# Reading an Interface One Mutation at a Time: A Three-Helix Minibinder on a PTS IIA Component

A phenylalanine on a loop near the end of the target chain is the landmark of this site: a large aromatic ring, exposed enough for a partner to cover. The target is the IIA component of a mannose/fructose/sorbose-family PTS system from *Helcococcus kunzii*, part of a bacterial machinery that couples sugar uptake to phosphorylation. The binder is a 78-residue minibinder made of three helices.

Target sequence: MKLVICTHGKSAKELLESAEMIAGKQDNVVSLDFTDGCDLEELKSNLKKEILGDNNSVIVMVDLKGGTPFNLAFPFVIEKENCQMITGVNVAMLIEFFLSRTSIESIDQLVDSVIECGKESIDKISNLNQDKENEIFDDGI

Starting design: SAREAAIKFLRFMARVLLRRLKRAVGQYRTGTGGSPAKKANEIRIILEMLSNIIPLLRDLGDYRLARQVEERIARILS

Folding the sequences together gives this model.
């Protein structure tokens, strides 16, 4: 299963590098950056190539629903069989994808797992003294 | 702080990976959950990810959490 990451700015590349600090170097993943002054037709062409030009199932991750990465990728995602798009990409979602693609064959189940992990990774840090070391691995592991 | 947020994120990812490790090792030992070769490969990948988290926690100065991750791996694998 292939991953295509497309974001505003350089965050697609940087998010991937951050995830690879934990997951190790990953194959079958592409990061595409939408930067100021980038050639939009070139970006669209690269998205088309990476999404439609691959026989694998493809997951597309973008940063913002309705943003330029989303809008450029959306027609290709709709056209391709076994392709889904996820918005709001973060580092936890990337790590979850790299782990789960080794054991989950269903694209729907993989996408649901990635989204759940991404949401669970988001937290408020408001009181340092309330989070004692007792949050270390309860019996639920 | 940024350091606290990084430690909290690494704790979250370690918890996810340890839960998955425990399940995969259990399945491997009982011959359930699919091919033994695929399960062994899943276990290897999870252990590699955990082995990358441990030094990151040490670099952030959370030696206690790093040790607890190591101890939990050892307990699961014992």
């Amino acid at each position: 299963m292939k991953l295509v990451i497309c974001t505003h700015g350089k965050s697609a590349k940087e998010l991937l590098e951050s995830a690879e600090m934990i997951a190790g170097k990953q194959d079958n993943v592409v990061s595409l950056d939408f930067t100021d002054g980038c050639d939009l037709e070139e970006l669209k062409s690269n998205l088309k190539k990476e999404i439609l030009g691959d026989n694998n199932s493809v997951i597309v991750m973008v940063d913002l629903k309705g943003g330029t990465p989303f809008n450029l990728a959306f027609p290709f995602v709709i056209e391709k069989e076994n392709c889904q798009m996820i918005t709001g990409v973060n580092v936890a979602m990337l790590i979850e994808f790299f782990l789960s693609r080794t054991s989950i064959e269903s694209i729907d189940q993989l996408v649901d797992s990635v989204i759940e992990c991404g949401k669970e990774s988001i937290d408020k840090i408001s009181n340092l003294n309330q989070d004692k070391e007792n949050e270390i691995f309860d019996d639920g592991i | 702080s940024a350091r606290e947020a990084a430690i909290k994120f690494l704790r979250f990812m370690a918890r996810v990976l340890l839960r998955r490790l425990k399940r995969a090792v259990g399945q491997y030992r009982t011959g359930t959950g699919g091919s033994p070769a695929k399960k062994a490969n899943e276990i290897r990948i999870i252990l590699e990810m955990l082995s990358n988290i441990i030094p990151l926690l040490r670099d952030l100065g959370d030696y206690r959490l790093a040790r607890q991750v190591e101890e939990r791996i050892a307990r699961i694998l014992s």

That phenylalanine is the target's F137. In the starting design it is covered by the binder's A14, R15 and L18 from helix 1, and L65 and V69 from helix 3. Elsewhere, the binder's F9 and M13 sit on the target's A92 and I95, while its L10, M49, N52 and I53 gather around the target's I22. Charge matters too: the binder's K8, R11 and R20 pair with acidic target residues.

Every structure and every change in binding described here is computed; nothing has been measured. Each design is compared with the current lead, which is the starting design at first and changes only when a design improves on it.

## 1. L10F

Design 1 carries the mutation L10F, in helix 1 of the binder. It is predicted to destabilize the complex by a large margin, so the starting design remains the current lead. L10 rests on the target's I22, and F10 still does. The losses lie nearby: the binder's F9 no longer reaches the target's I95, and L65 and V69 both leave F137. The larger ring probably fits poorly here and disturbs its neighbors.

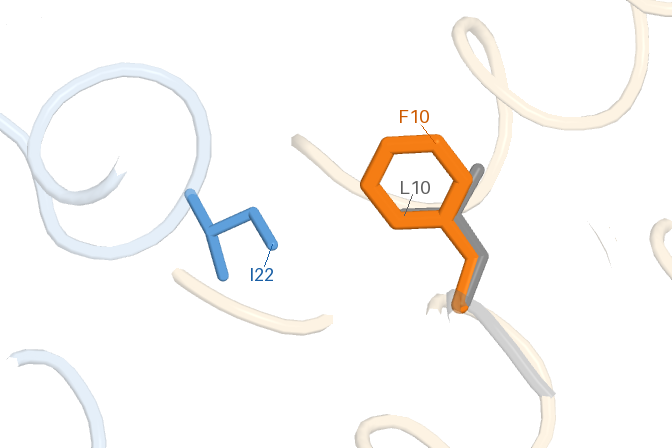
Close-up of L10F, with the old side chain in gray, the new one in orange and the target's I22 in blue. These views use one predicted model apiece and draw its polar contacts as dashes; only those that persist from model to model count as bonds in the text.

## 2. L18M

Design 2 carries the mutation L18M, further along helix 1. It is expected to bind about as well as the current lead, which stays in place. L18 covers the target's F137 and I141, and M18 covers the same pair. Both side chains are hydrophobic and similar in size, which likely explains the even result. A new salt bridge from the binder's R19 to the target's E120 brings no predicted gain.

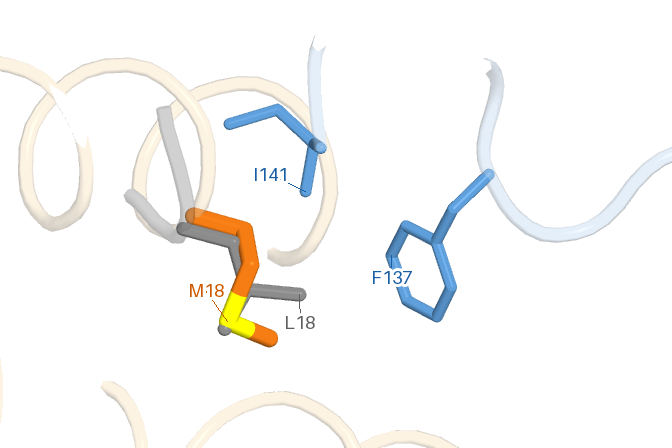
Close-up of L18M beside the target's F137 and I141.

## 3. E42R

Design 3 carries the mutation E42R, at the edge of helix 2. It is predicted to weaken binding, and the current lead is kept. E42 only grazes the target's S103, whereas R42 packs against that serine and hydrogen-bonds to it. Meanwhile, the binder's R20 loses its hydrogen bond to the target's S100. The local contacts look better while the prediction is worse, so they don't explain the result; reversing the charge may carry a cost they don't show.

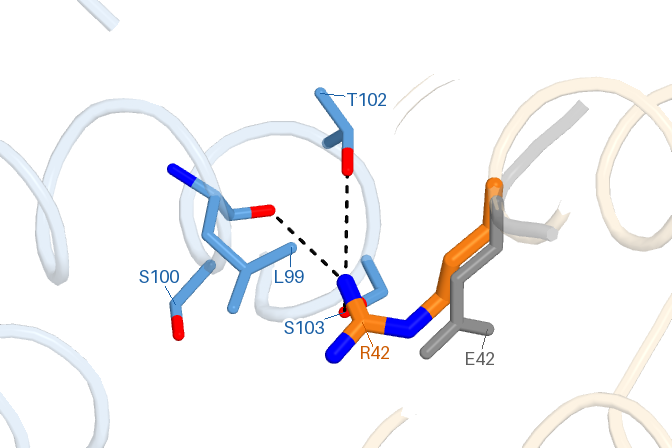
Close-up of E42R near the target's L99, S100, T102 and S103.

## 4. I45F

Design 4 carries the mutation I45F, in helix 2. Its predicted binding is level with that of the current lead, which is retained. I45 touches only the target's T102, while F45 spreads over A23, F98, L99 and T102. That is a clear gain in hydrophobic contact with no predicted benefit. The contacts don't say what offsets it.

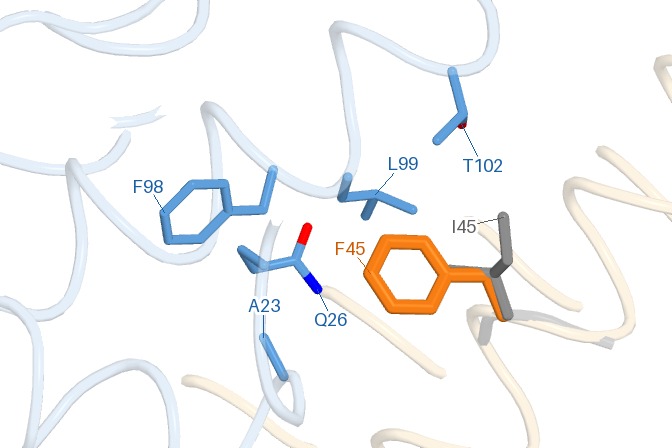
Close-up of I45F among the target's A23, Q26, F98, L99 and T102.

## 5. F12K and L65M

Design 5 carries two mutations, F12K in helix 1 and L65M in helix 3. Together they are predicted to diminish binding greatly, and the current lead stands. F12 lies against the target's C117, E120 and S121, and L65 against F137. The variant's placement is too uncertain to give new contacts for either residue. Swapping an aromatic ring for a charged lysine is the more drastic change in chemistry, but with both made at once, the loss can't be assigned to either.

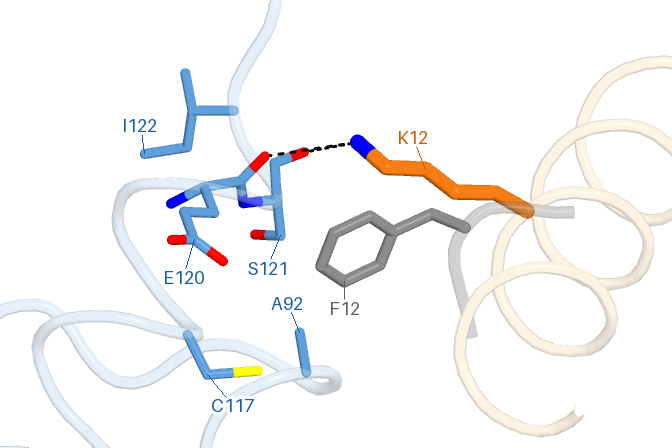
Close-up of F12K near the target's A92, C117, E120, S121 and I122.

## 6. M49L

Design 6 carries the mutation M49L, in the middle of helix 2. It is expected to be a much weaker binder, so the current lead is unchanged. M49 reaches the target's I22, A23 and L99. The model can't place the leucine variant with confidence, so there are no new contacts to compare. Leucine is hydrophobic as well, which suggests that this pocket is sensitive to side-chain shape and not only to greasiness.

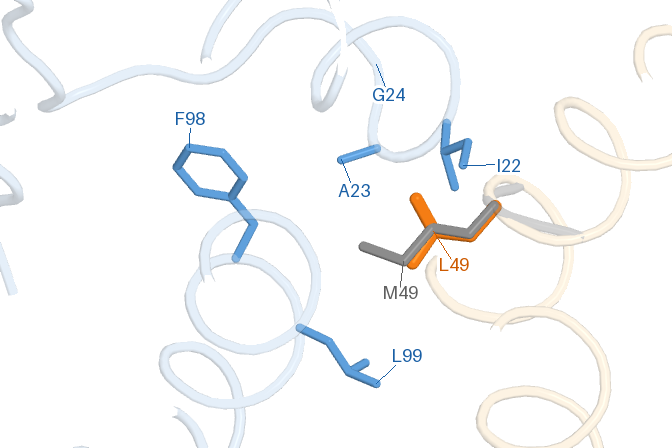
Close-up of M49L, with the variant laid onto the earlier design's pose, near the target's I22, A23, G24, F98 and L99.

## 7. N52A

Design 7 carries the mutation N52A, one helical turn further along helix 2. It is predicted to destabilize the complex, and the current lead stays. The side chain of N52 hydrogen-bonds to the backbone of the target's I22 and also packs against that residue. A52 keeps the packing but can't make the hydrogen bond, and losing it is the likely reason for the drop. A new hydrogen bond from the binder's R72 to the backbone of F137 doesn't make up for it.

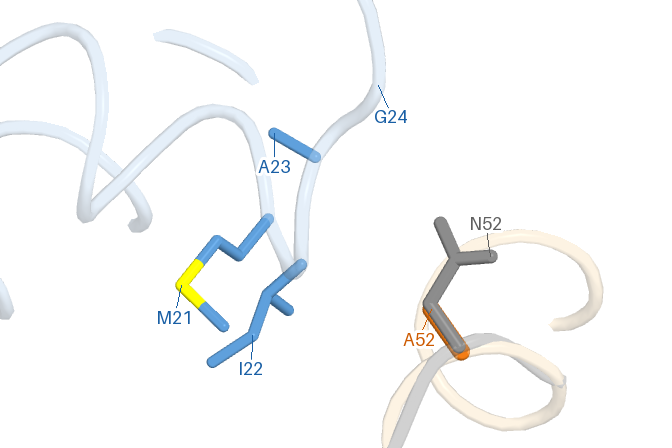
Close-up of N52A beside the target's M21, I22, A23 and G24.

## 8. R64K

Design 8 carries the mutation R64K, in helix 3. It is predicted to leave binding essentially unchanged, and the current lead is kept. R64 makes only marginal contact with the target's E133 and I136, and K64 is just as peripheral, brushing N134. The positive charge is preserved and little contact is at stake, so a neutral result is unsurprising.

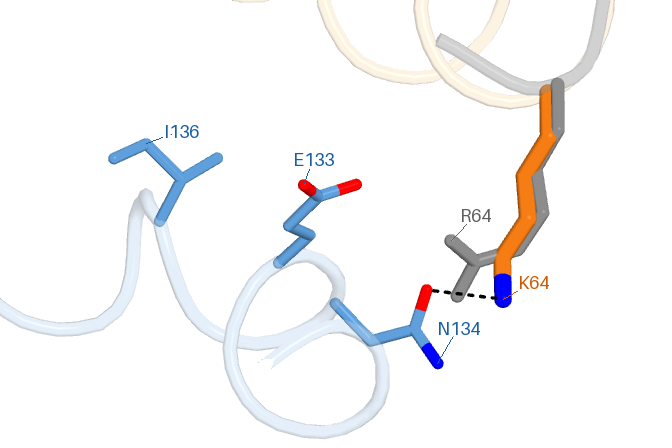
Close-up of R64K near the target's E133, N134 and I136.

## 9. N52I

Design 9 carries the mutation N52I, returning to the helix 2 asparagine. It is predicted to weaken binding severely, so the current lead holds. N52 offers the backbone of the target's I22 a hydrogen bond, and isoleucine has no polar side-chain group with which to replace it. The variant has no reliable placement, so its contacts can't be read. Isoleucine fares worse than alanine did, perhaps because its bulk adds to the loss of the hydrogen bond.

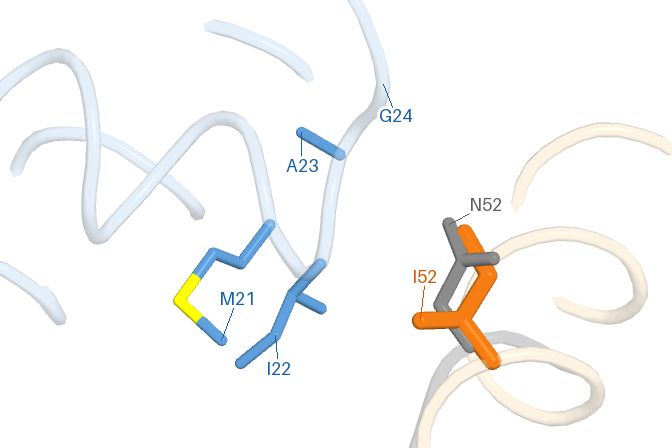
Close-up of N52I beside the target's M21, I22, A23 and G24.

## 10. V69I

Design 10 carries the mutation V69I, in helix 3. Its predicted binding matches that of the current lead, which remains. V69 packs against the target's F137, and so does I69. One hydrophobic, branched side chain replaces another, and the slightly larger one appears to find nothing extra to hold.

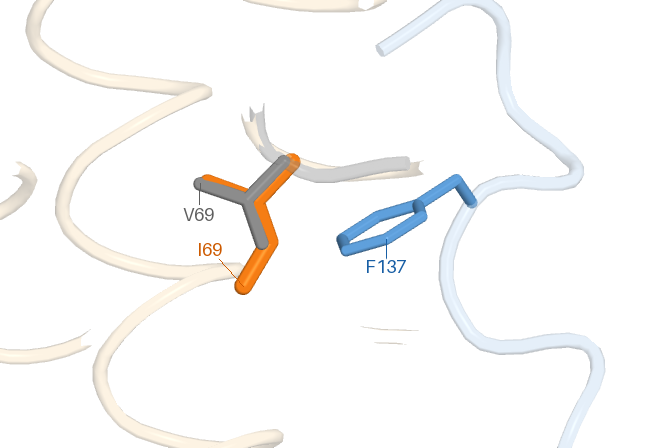
Close-up of V69I against the target's F137.

## 11. V16R and M49F

Design 11 carries two mutations, V16R in helix 1 and M49F in helix 2. Together they are predicted to strengthen binding, and this design becomes the current lead. V16 scarcely meets the target's E96, while R16 forms salt bridges with E96, E116 and E120 and packs on C117. F49 keeps M49's contacts with I22, A23 and L99 and adds I95 and F98. Positive charge among acids and an aromatic ring among hydrophobic residues both make sense, but the pair was not separated, so neither earns the credit alone.

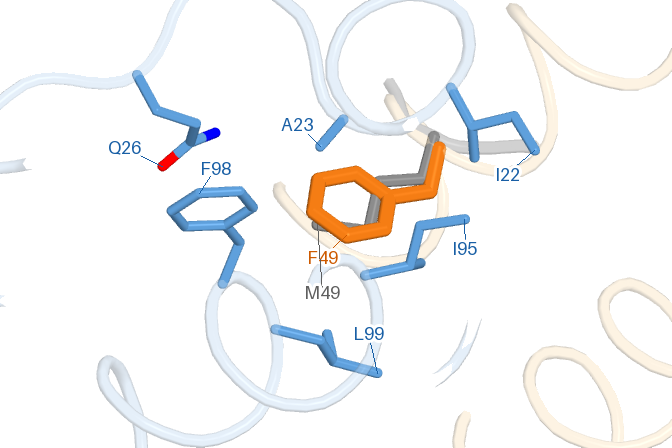
Close-up of M49F among the target's I22, A23, Q26, I95, F98 and L99.

## 12. R72T

Design 12 carries the mutation R72T, in helix 3. It is expected to bind about as well as the current lead, which is not replaced. In the current lead, R72 lies against the target's F137; T72 touches I141 instead, and the binder's Q68 moves onto F137. With that ring still covered, the arginine seems dispensable.

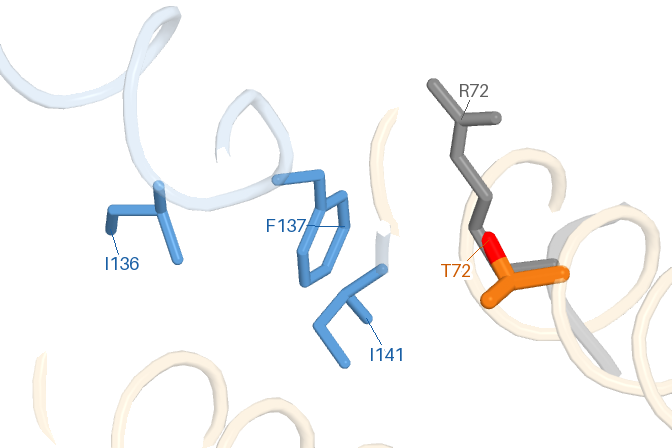
Close-up of R72T near the target's I136, F137 and I141.

## 13. R15K

Design 13 carries the mutation R15K, in helix 1. It is predicted neither to boost nor to diminish binding, and the current lead stays. R15 packs on the target's I136, and K15 does the same. Charge and contact are both preserved, which fits the flat result.

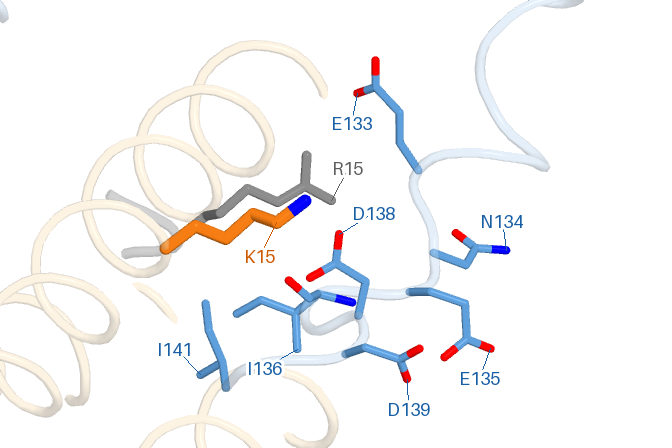
Close-up of R15K near the target's E133, N134, E135, I136, D138, D139 and I141.

## 14. R15L

Design 14 carries the mutation R15L, at the same position. Predicted binding again holds steady, and the current lead is retained. Where R15 packs on I136, L15 turns to the target's F137 and I141. Removing the charge costs nothing noticeable, perhaps because the new hydrophobic contacts compensate.

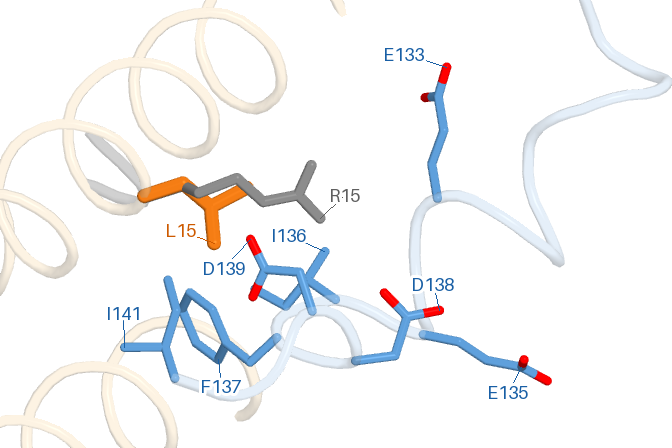
Close-up of R15L near the target's E133, E135, I136, F137, D138, D139 and I141.

## 15. K22R

Design 15 carries the mutation K22R, near the end of helix 1. It is predicted to make no real difference to the stability of the complex, so the current lead remains. The side chain of K22 hydrogen-bonds to the backbone of the target's G140, and R22 keeps that bond. Both residues are positively charged, and the one contact survives the exchange.

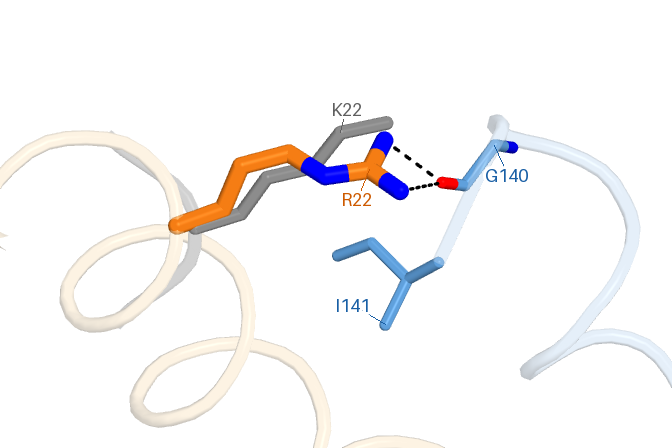
Close-up of K22R beside the target's G140 and I141.

## 16. R11N and M13Q

Design 16 carries two mutations, R11N and M13Q, both in helix 1. Together they are predicted to destabilize the complex strongly, and the current lead is kept. N11 still packs on the target's I136, as R11 does. Q13 holds I95 but loses A92, and the binder's R16 gives up its salt bridge to E116. Placing a polar glutamine on a hydrophobic patch is a plausible cause, but removing R11's charge could matter as well, and the pair can't be untangled.

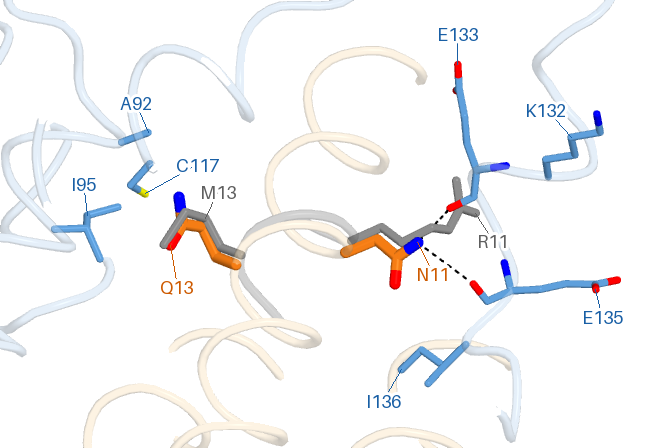
Close-up of R11N and M13Q near the target's A92, I95, C117, K132, E133, E135 and I136.

## 17. R20H

Design 17 carries the mutation R20H, in helix 1. It is predicted to boost binding, and it becomes the current lead. R20 forms a salt bridge with the target's E96, packs on L99 and hydrogen-bonds to S100. H20 keeps L99 and holds E96 through a hydrogen bond, but gives up S100. Around it, the binder's R16 packs on E96, R19 pairs with E120, and E42 hydrogen-bonds to S103. With R16 already serving E96, a smaller side chain may ease crowding between two arginines.

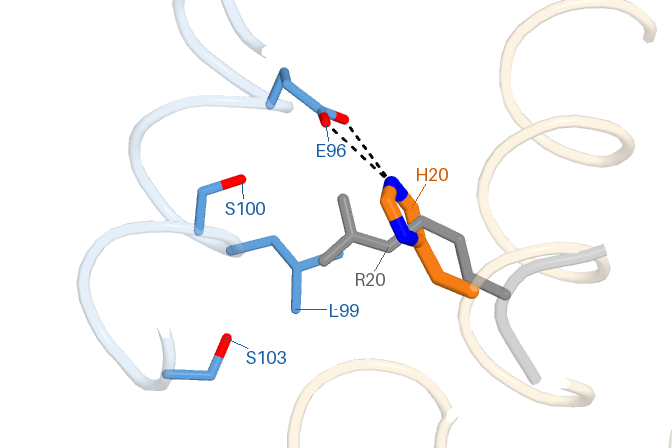
Close-up of R20H near the target's E96, L99, S100 and S103.

## 18. K8R

Design 18 carries the mutation K8R, near the start of helix 1. It is expected to be a stronger binder, and it takes over as the current lead. K8 packs on the target's D123 and I125 and forms a salt bridge with D123. R8 keeps I125 but moves its salt bridge to E133, which it also packs against. The positive charge is the same, so arginine's larger side chain, able to engage E133, is the likelier source of the gain.

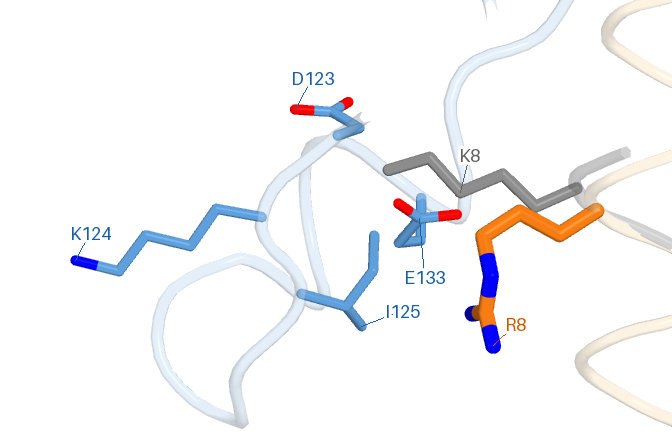
Close-up of K8R near the target's D123, K124, I125 and E133.

## The final design

The last current lead is the best design overall. It combines V16R, M49F, R20H and K8R, and is predicted to bind far more strongly than the starting design.

Final design: SAREAAIRFLRFMARRLLRHLKRAVGQYRTGTGGSPAKKANEIRIILEFLSNIIPLLRDLGDYRLARQVEERIARILS

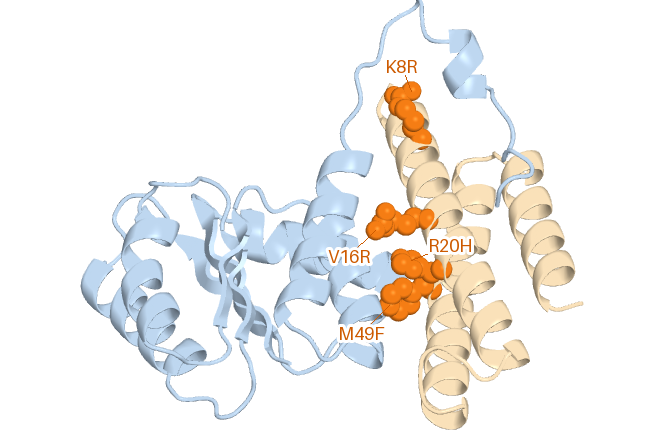
The whole final complex, with the target in pale blue, the binder in pale orange and the side chains that differ from the start shown as orange spheres.

## What this target wants from a binder

The predictions favor a binder that covers two hydrophobic areas and answers the acids around them. Near the target's I22, position 10 favors leucine over phenylalanine, and position 52 favors asparagine, whose side chain reaches the backbone of I22; alanine and isoleucine both fall short. Position 49 disfavors leucine and appears to welcome phenylalanine, though that gain arrived together with V16R.

Toward the target's acids, arginine is favored over lysine at position 8, where it meets E133. Arginine at position 16 looks well suited to E96, E116 and E120, with the same shared-credit doubt. Beside it, histidine is favored over arginine at position 20, so more positive charge is not always better. Position 42 likewise disfavors arginine.

Over F137, hydrophobic side chains serve well at positions 18 and 69, where close substitutes change little. Positions 15, 22, 45, 64 and 72 also tolerate the swaps tried, which makes them reasonable places to adjust other properties. It seems prudent to keep F12, L65, R11 and M13: changing them in pairs is predicted to be costly, though which member of each pair matters more remains open.